# Reading a nanobody interface with an RRM domain of hnRNP M

A methionine projects from a helix of the target, an RNA recognition motif (RRM) of human heterogeneous nuclear ribonucleoprotein M, and side chains of the starting nanobody gather around it.

Target: STVFVANLDYKVGWKKLKEVFSMAGVVVRADILEDKDGKSRGIGTVTFEQSIEAVQAISMFNGQLLFDRPMHVKMDER

Starting nanobody: AVQLQASGGGFVQPGGSLRLSCAASGFTYSTIFTGWFRQAPGKEREFVSSISWSGSITNYADSVKGRFTISRDNSKNTVYLQMNSLRAEDTATYYCAKLVITPGGTLEMYWGQGTQVTVSS

This is the structural model for those sequences.
């Protein structure tokens, strides 16, 4: 029950991502994908305990601005 | 100025109950969620519970499910956390937070001052 989050402002770290998404469900893990230099790629994942929590997060957060950038939140279909 | 006032903390014995309140004022922004986080000394702040503005979505950390109940009274701009069957591991400073959409359209998290909950024999 993981969502992909894209178009993140580069200042969004995993802690901010976890804080925000915790409101929609129990976050097991939040990660920011980094390039080879350790810099944010503007992409992260949030893993919820239950799949309904991931659906709630998509419903509530997809298209919402965080640091003035609209987040793209979708289910991890892999 | 926006304010979140958390109250209702105190000292209780294991098995006891407390009700925390989070009263909001000065908010002209659209609230998405109000929630509770807690932080014990030397530990990271952790999520406890949240409720959506409509009340239709509620979430609880596994460690508190079945013991804590979140509720809201929008006419008073207040969210409550009823804590039953308290345990020593519930000892922490409890913080309420609001996730809002600002007039500029962005999500922002606002935090209140903490209220201390101490569970000890």
């Amino acid at each position: 029950s993981t969502v992909f989050v894209a178009n993140l402002d580069y200042k969004v770290g995993w802690k901010k991502l976890k804080e925000v998404f915790s409101m929609a469900g129990v976050v097991v893990r939040a990660d920011i994908l980094e390039d080879k230099d350790g810099k944010s790629r503007g992409i992260g994942t949030v893993t919820f305990e239950q799949s309904i929590e991931a659906v709630q997060a998509i419903s509530m957060f997809n298209g919402q601005l965080l640091f003035d950038r609209p987040m793209h939140v979708k289910m991890d279909e892999r | 100025a926006v304010q979140l006032q958390a109250s209702g903390g105190g000292f209780v014995q294991p098995g006891g109950s407390l009700r925390l309140s989070c009263a909001a004022s000065g908010f002209t922004y659209s609230t998405i969620f109000t929630g509770w986080f807690r932080q014990a000394p030397g530990k990271e702040r952790e999520f406890v519970s949240s409720i959506s503005w409509s009340g239709s979505i509620t979430n609880y950390a596994d460690s508190v499910k079945g013991r804590f109940t979140i509720s809201r009274d929008n006419s008073k701009n207040t969210v409550y956390l009823q804590m039953n069957s308290l345990r020593a591991e519930d000892t922490a400073t409890y913080y309420c937070a609001k996730l809002v959409i600002t007039p500029g359209g962005t999500l922002e998290m606002y935090w209140g001052q903490g209220t201390q909950v101490t569970v000890s024999s």

All structures here, and all effects on the interface, are computed rather than measured. Numbering runs sequentially along each chain and follows no antibody scheme. Each mutant is made from the working design, the best nanobody so far.

## 1. I57N

Binder I57, in CDR2, only grazes target Q56. What does the polar replacement I57N do?

Result: Predicted binding is essentially unchanged, and the starting sequence remains the working design. N57 is just as loosely associated with Q56, so its amide apparently finds no useful partner.

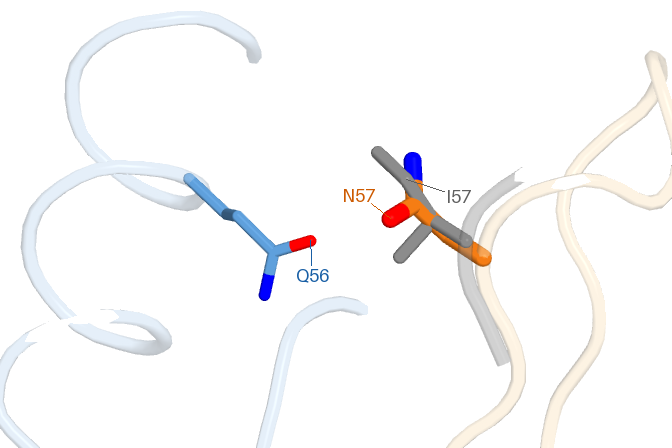
I57N beside target Q56, with the old side chain in gray, the new one in orange and the target residue in blue. Dashes in these pictures mark polar contacts in a single prediction; some don't hold up in repeat predictions, and the text doesn't count them.

## 2. F33L

In CDR1, binder F33 rests against target M23 and M60. How does F33L, smaller but still hydrophobic, fare?

Result: The change is predicted to be damaging and is dropped. L33 still reaches both methionines, but may cover them less well than a flat aromatic ring. Elsewhere, a salt bridge from binder R45 to target E19 gives way to one from binder E44 to target K18.

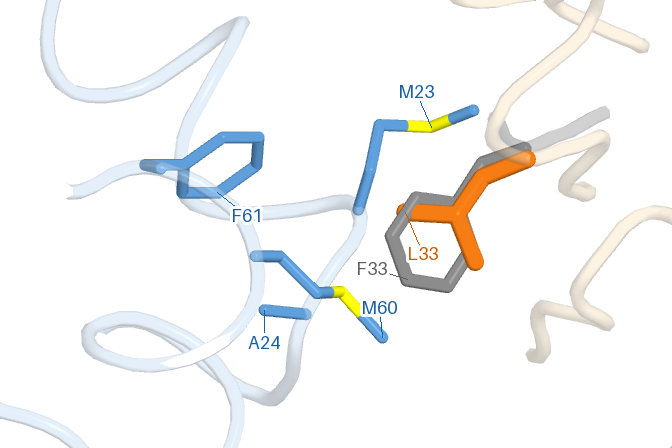
F33L among target M23, A24, M60 and F61.

## 3. F33Y/T102V/T106D

Binder F33 touches the two methionines. In CDR3, T102 has no lasting contact, while T106 hydrogen-bonds to the backbone of target L65 and F67. What follows from F33Y/T102V/T106D?

Result: The combination is predicted to be tolerated, but brings no advantage and is not kept. Y33 retains both methionines, and V102 stays unengaged. D106 lies against target L66 and F67, keeping only the backbone bond to F67. Small gains and losses could be cancelling.

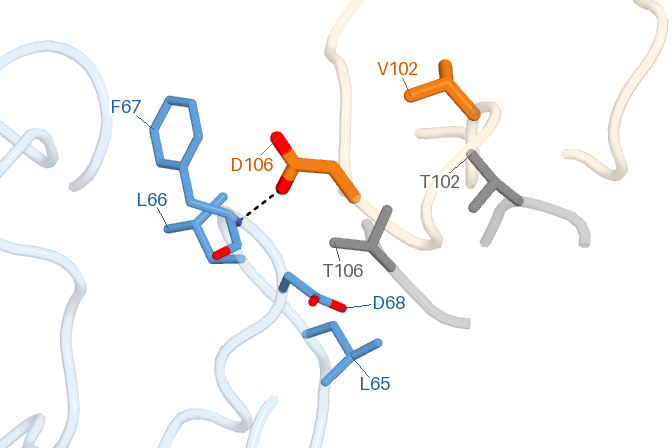
T106D and T102V with target L65, L66, F67 and D68.

## 4. A97K/G105Y

Binder A97 brushes target M23, and G105 skims target Q64 and L65. What happens when A97K/G105Y enlarges both CDR3 residues?

Result: The predicted loss is large, and the mutant is discarded. The model cannot place it reliably on the target, so there are no contacts to interpret. A charge near hydrophobic M23 or a bulky ring replacing flexible glycine could be responsible.

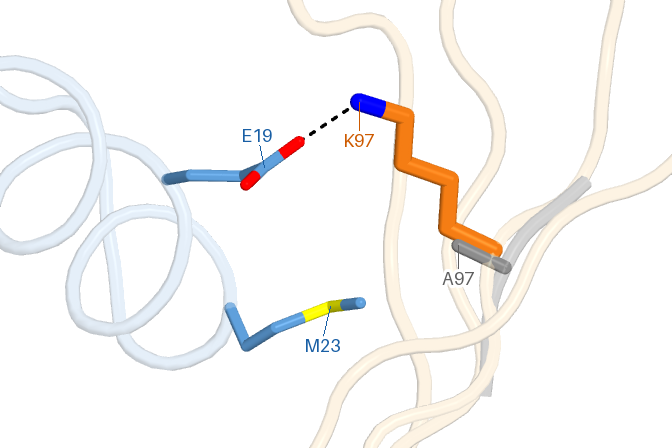
A97K with target E19 and M23.

## 5. G104S/T106N

Binder G104 makes no consistent contact, while T106 leans on target L65 and bonds to the backbone of L65 and F67. How does G104S/T106N compare?

Result: Predicted binding is improved, and this becomes the working design. S104 just reaches L65. N106 hydrogen-bonds to the backbone of target F67 and D68, and also to the D68 side chain. A neutral donor plausibly suits this acidic loop, although the two changes are not tested separately.

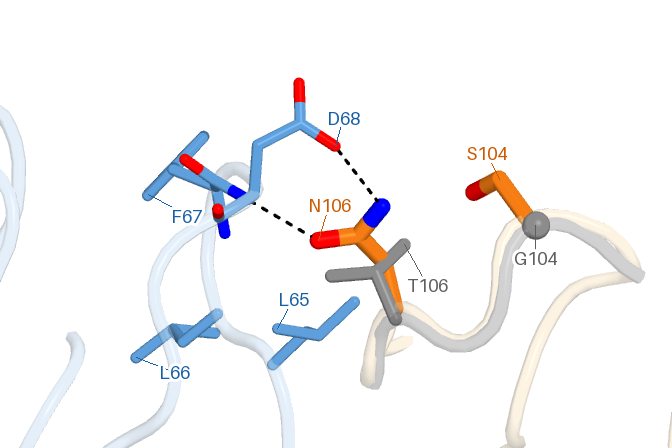
T106N and G104S at the target segment from L65 to D68.

## 6. I57T

In the working design, binder I57 now sits against target Q56. What is the effect of I57T?

Result: By the model, this mutant is less likely to bind, so it is set aside. The shorter T57 hardly meets Q56, and the salt bridge between binder K65 and target E49 disappears. Either loss may contribute.

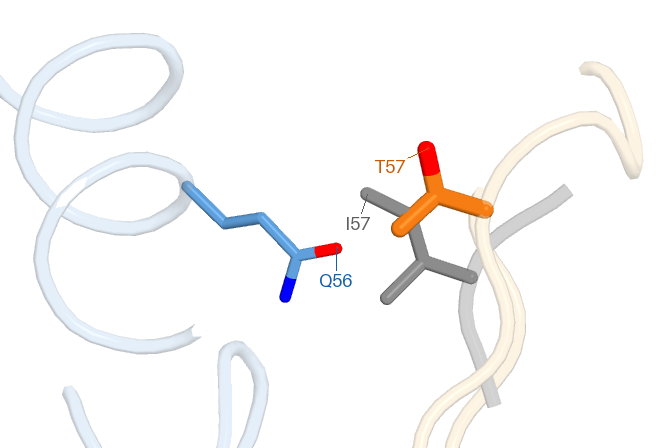
I57T next to target Q56.

## 7. I32F/F33Y/I57T

Binder I32 contacts target M60, F33 covers target M23, A24 and M60, and I57 meets target Q56. What does I32F/F33Y/I57T do?

Result: Together the changes are predicted to stabilize the complex, and all are carried forward. F32 spans M60 and target Q64, Y33 holds both methionines, and T57 grazes Q56. Binder E44 also gains a salt bridge with target K18. Since I57T alone is unfavorable, the benefit probably comes from CDR1, perhaps through the longer reach of F32.

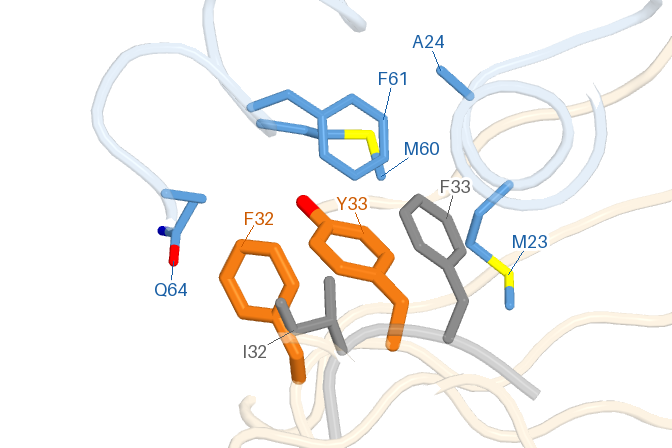
F33Y and I32F with target M23, A24, M60, F61 and Q64.

## 8. F32L/Y33F/N106T

Binder F32 touches target M60 and Q64, Y33 touches both methionines, and N106 bonds to target F67 and D68. Where does F32L/Y33F/N106T lead?

Result: Predicted binding is sharply reduced, and the working design stands. L32 keeps M60 but loses Q64, while F33 retains the methionines. T106 bonds to the target backbone but not to the D68 side chain. These losses may add up, though no single change can be blamed.

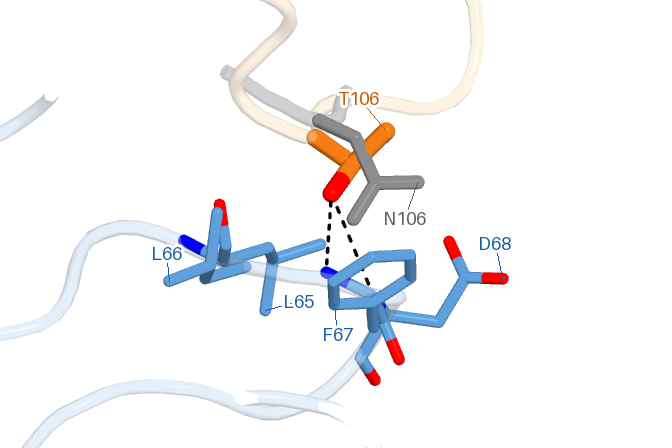
N106T facing target L65, L66, F67 and D68.

## 9. S30R

Binder S30, in CDR1, has no regular partner on the target. Does the long, positive side chain introduced by S30R make a difference?

Result: The model shows no clear gain or loss, and S30 stays. R30 finds no steady partner either, presumably because it lies outside the interface.

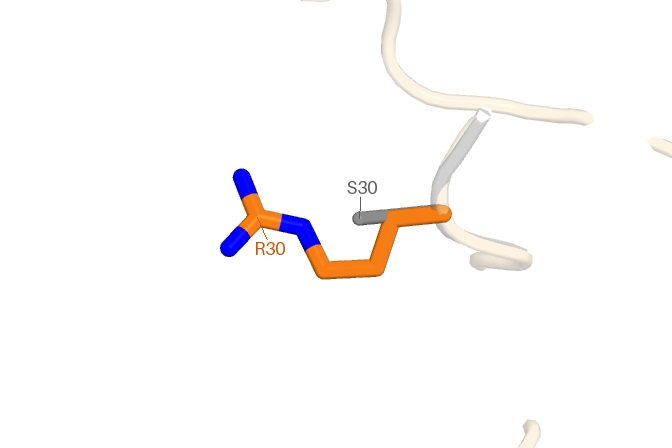
S30R, with no target residue near enough to be drawn.

## 10. N106S

Binder N106 bonds to the backbone of target F67 and D68 and to the D68 side chain. What comes of shortening it with N106S?

Result: Serine is predicted to be tolerated, though the working design keeps N106. S106 gives up the F67 bond but preserves both kinds of bond to D68, and binder S104 adds its own hydrogen bond to D68. A small hydroxyl thus seems able to stand in for the amide.

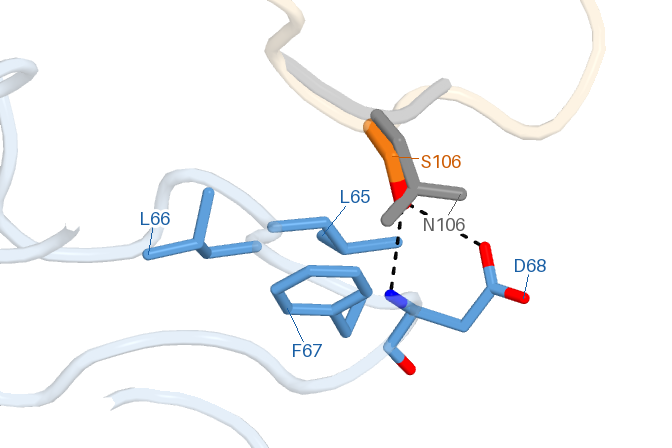
N106S alongside target L65 through D68.

## 11. N106V

Besides forming hydrogen bonds, binder N106 nestles against target L65 and D68. How does the nonpolar change N106V fare?

Result: It is predicted to destabilize the complex and is not adopted. V106 still touches L65 and D68, but its side chain cannot form hydrogen bonds. This single change suggests that polar bonding matters here beyond simple packing.

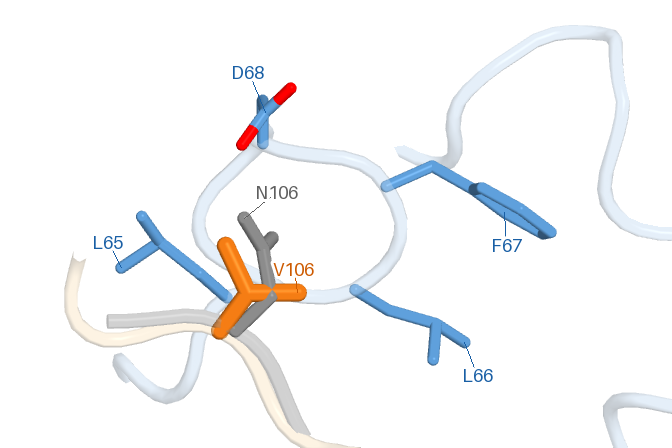
N106V with target L65, L66, F67 and D68.

## 12. F32G/N106D

Binder F32 lies across target M60 and Q64, and N106 bonds to target D68. What is the outcome of F32G/N106D?

Result: This is a predicted loss, and neither change is kept. G32 has no stable contact, and binder L107 loses its packing against Q64. D106 maintains the backbone bonds but puts a negative charge near D68. Both the missing ring and charge repulsion are plausible causes.

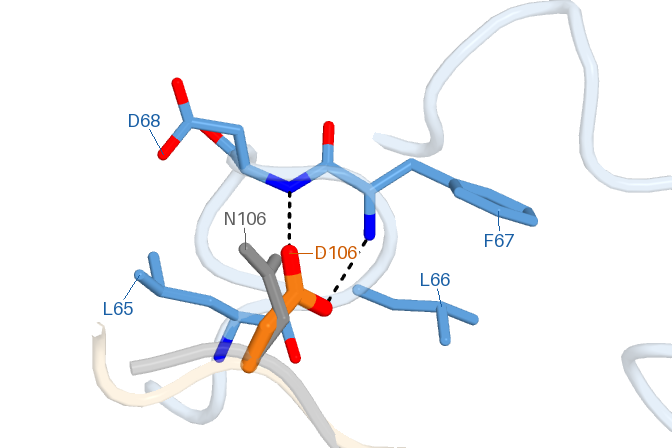
N106D near target L65, L66, F67 and D68.

## 13. Y33V/N106W

Binder Y33 meets target M23 and M60, while N106 engages target L65, F67 and D68. What if Y33V/N106W shrinks one and enlarges the other?

Result: The pair is predicted to be highly damaging and is rejected. V33 still touches both methionines, but binder F32 loses M60 and binder S50 no longer packs against M23. W106 keeps a backbone bond to F67 and has none to D68. The mutant probably weakens both patches at once.

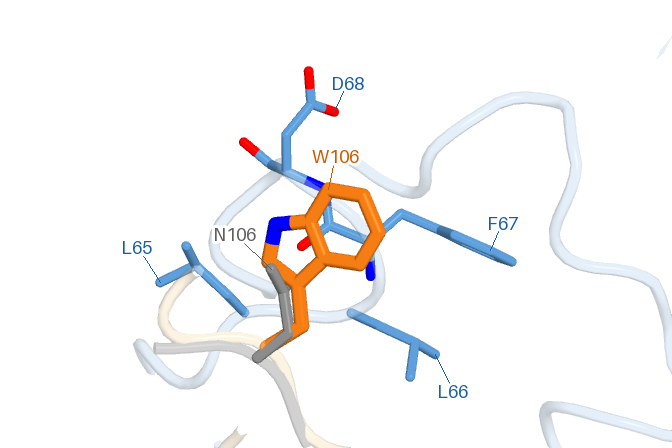
N106W beside target residues L65 to D68.

## 14. T34D

Binder T34, in CDR1, makes only glancing contact with target M23. What does the acidic change T34D bring?

Result: There is a slight predicted gain, and D34 joins the working design. It remains at the fringe of M23, so the contacts do not explain the difference.

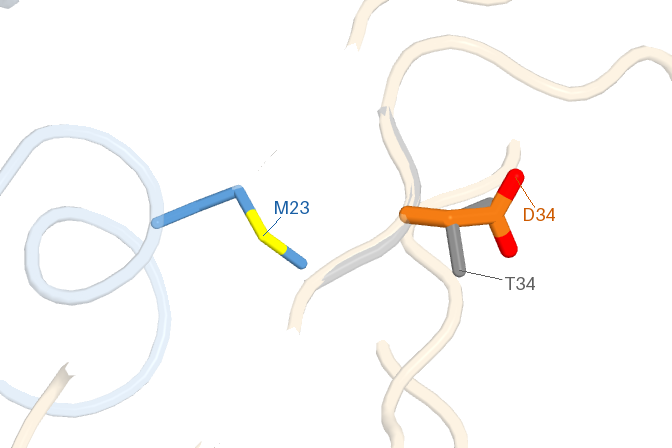
T34D with target M23.

## 15. S50V/S104H/N106E

In CDR2, binder S50 touches target M23 and bonds to its backbone. Binder S104 brushes target L65 and D68, and N106 bonds to D68. How does S50V/S104H/N106E perform?

Result: The mutant is far less likely to bind, by the model, and is not kept. V50 loses the backbone bond, binder Y33 loses M23, and H104 stays peripheral. E106 retains backbone bonds but brings its carboxylate close to that of D68. Repulsion and a looser hold on M23 may both contribute.

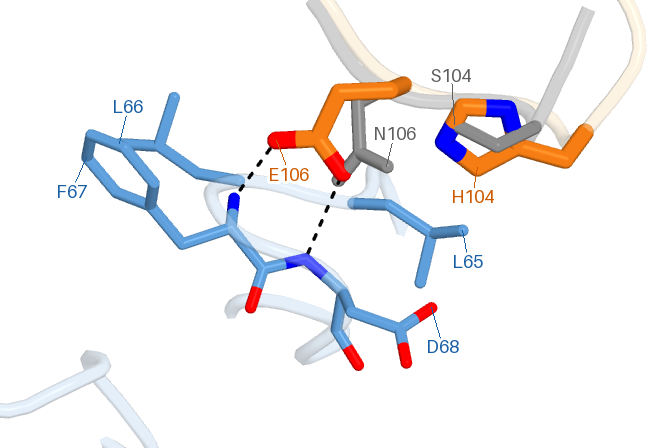
N106E and S104H with target L65, L66, F67 and D68.

## What this target wants from a binder

The best design carries I32F/F33Y/T34D/I57T/G104S/T106N. Its predicted binding is greatly improved over the start, and its interface is modelled with confidence.

Final nanobody: AVQLQASGGGFVQPGGSLRLSCAASGFTYSTFYDGWFRQAPGKEREFVSSISWSGSTTNYADSVKGRFTISRDNSKNTVYLQMNSLRAEDTATYYCAKLVITPSGNLEMYWGQGTQVTVSS

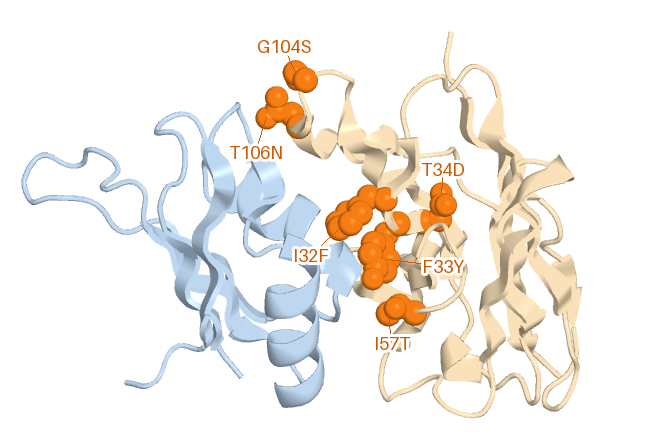
The final complex, with the target in pale blue, the binder in pale orange and side chains that differ from the start as orange spheres.

The predictions favor a largely hydrophobic enclosure for target M23, built from binder Y33, F37, F47, L99 and M109, with S50 bonding to its backbone. Binder L107 packs against target F61 and Q64 and pairs with the L65 backbone, while binder E44 and W111 engage target K18 and E19. Of these binder positions, only 33 and 50 are varied, so the other roles rest on modelled contacts alone.

Among the varied positions, the model prefers aromatic rings at binder 32 and 33, covering target M23, M60 and Q64, although position 32 is never changed alone. At binder 106 it favors a compact, neutral residue that hydrogen-bonds to the D68 side chain, such as asparagine or serine.

The predictions argue against smaller aliphatic residues at 33 and nonpolar ones at 106. With less certainty, because the evidence comes from combined changes, they also discourage shrinking F32, replacing N106 with an acid, removing the S50 hydroxyl, and adding charge or bulk at 97 and 105.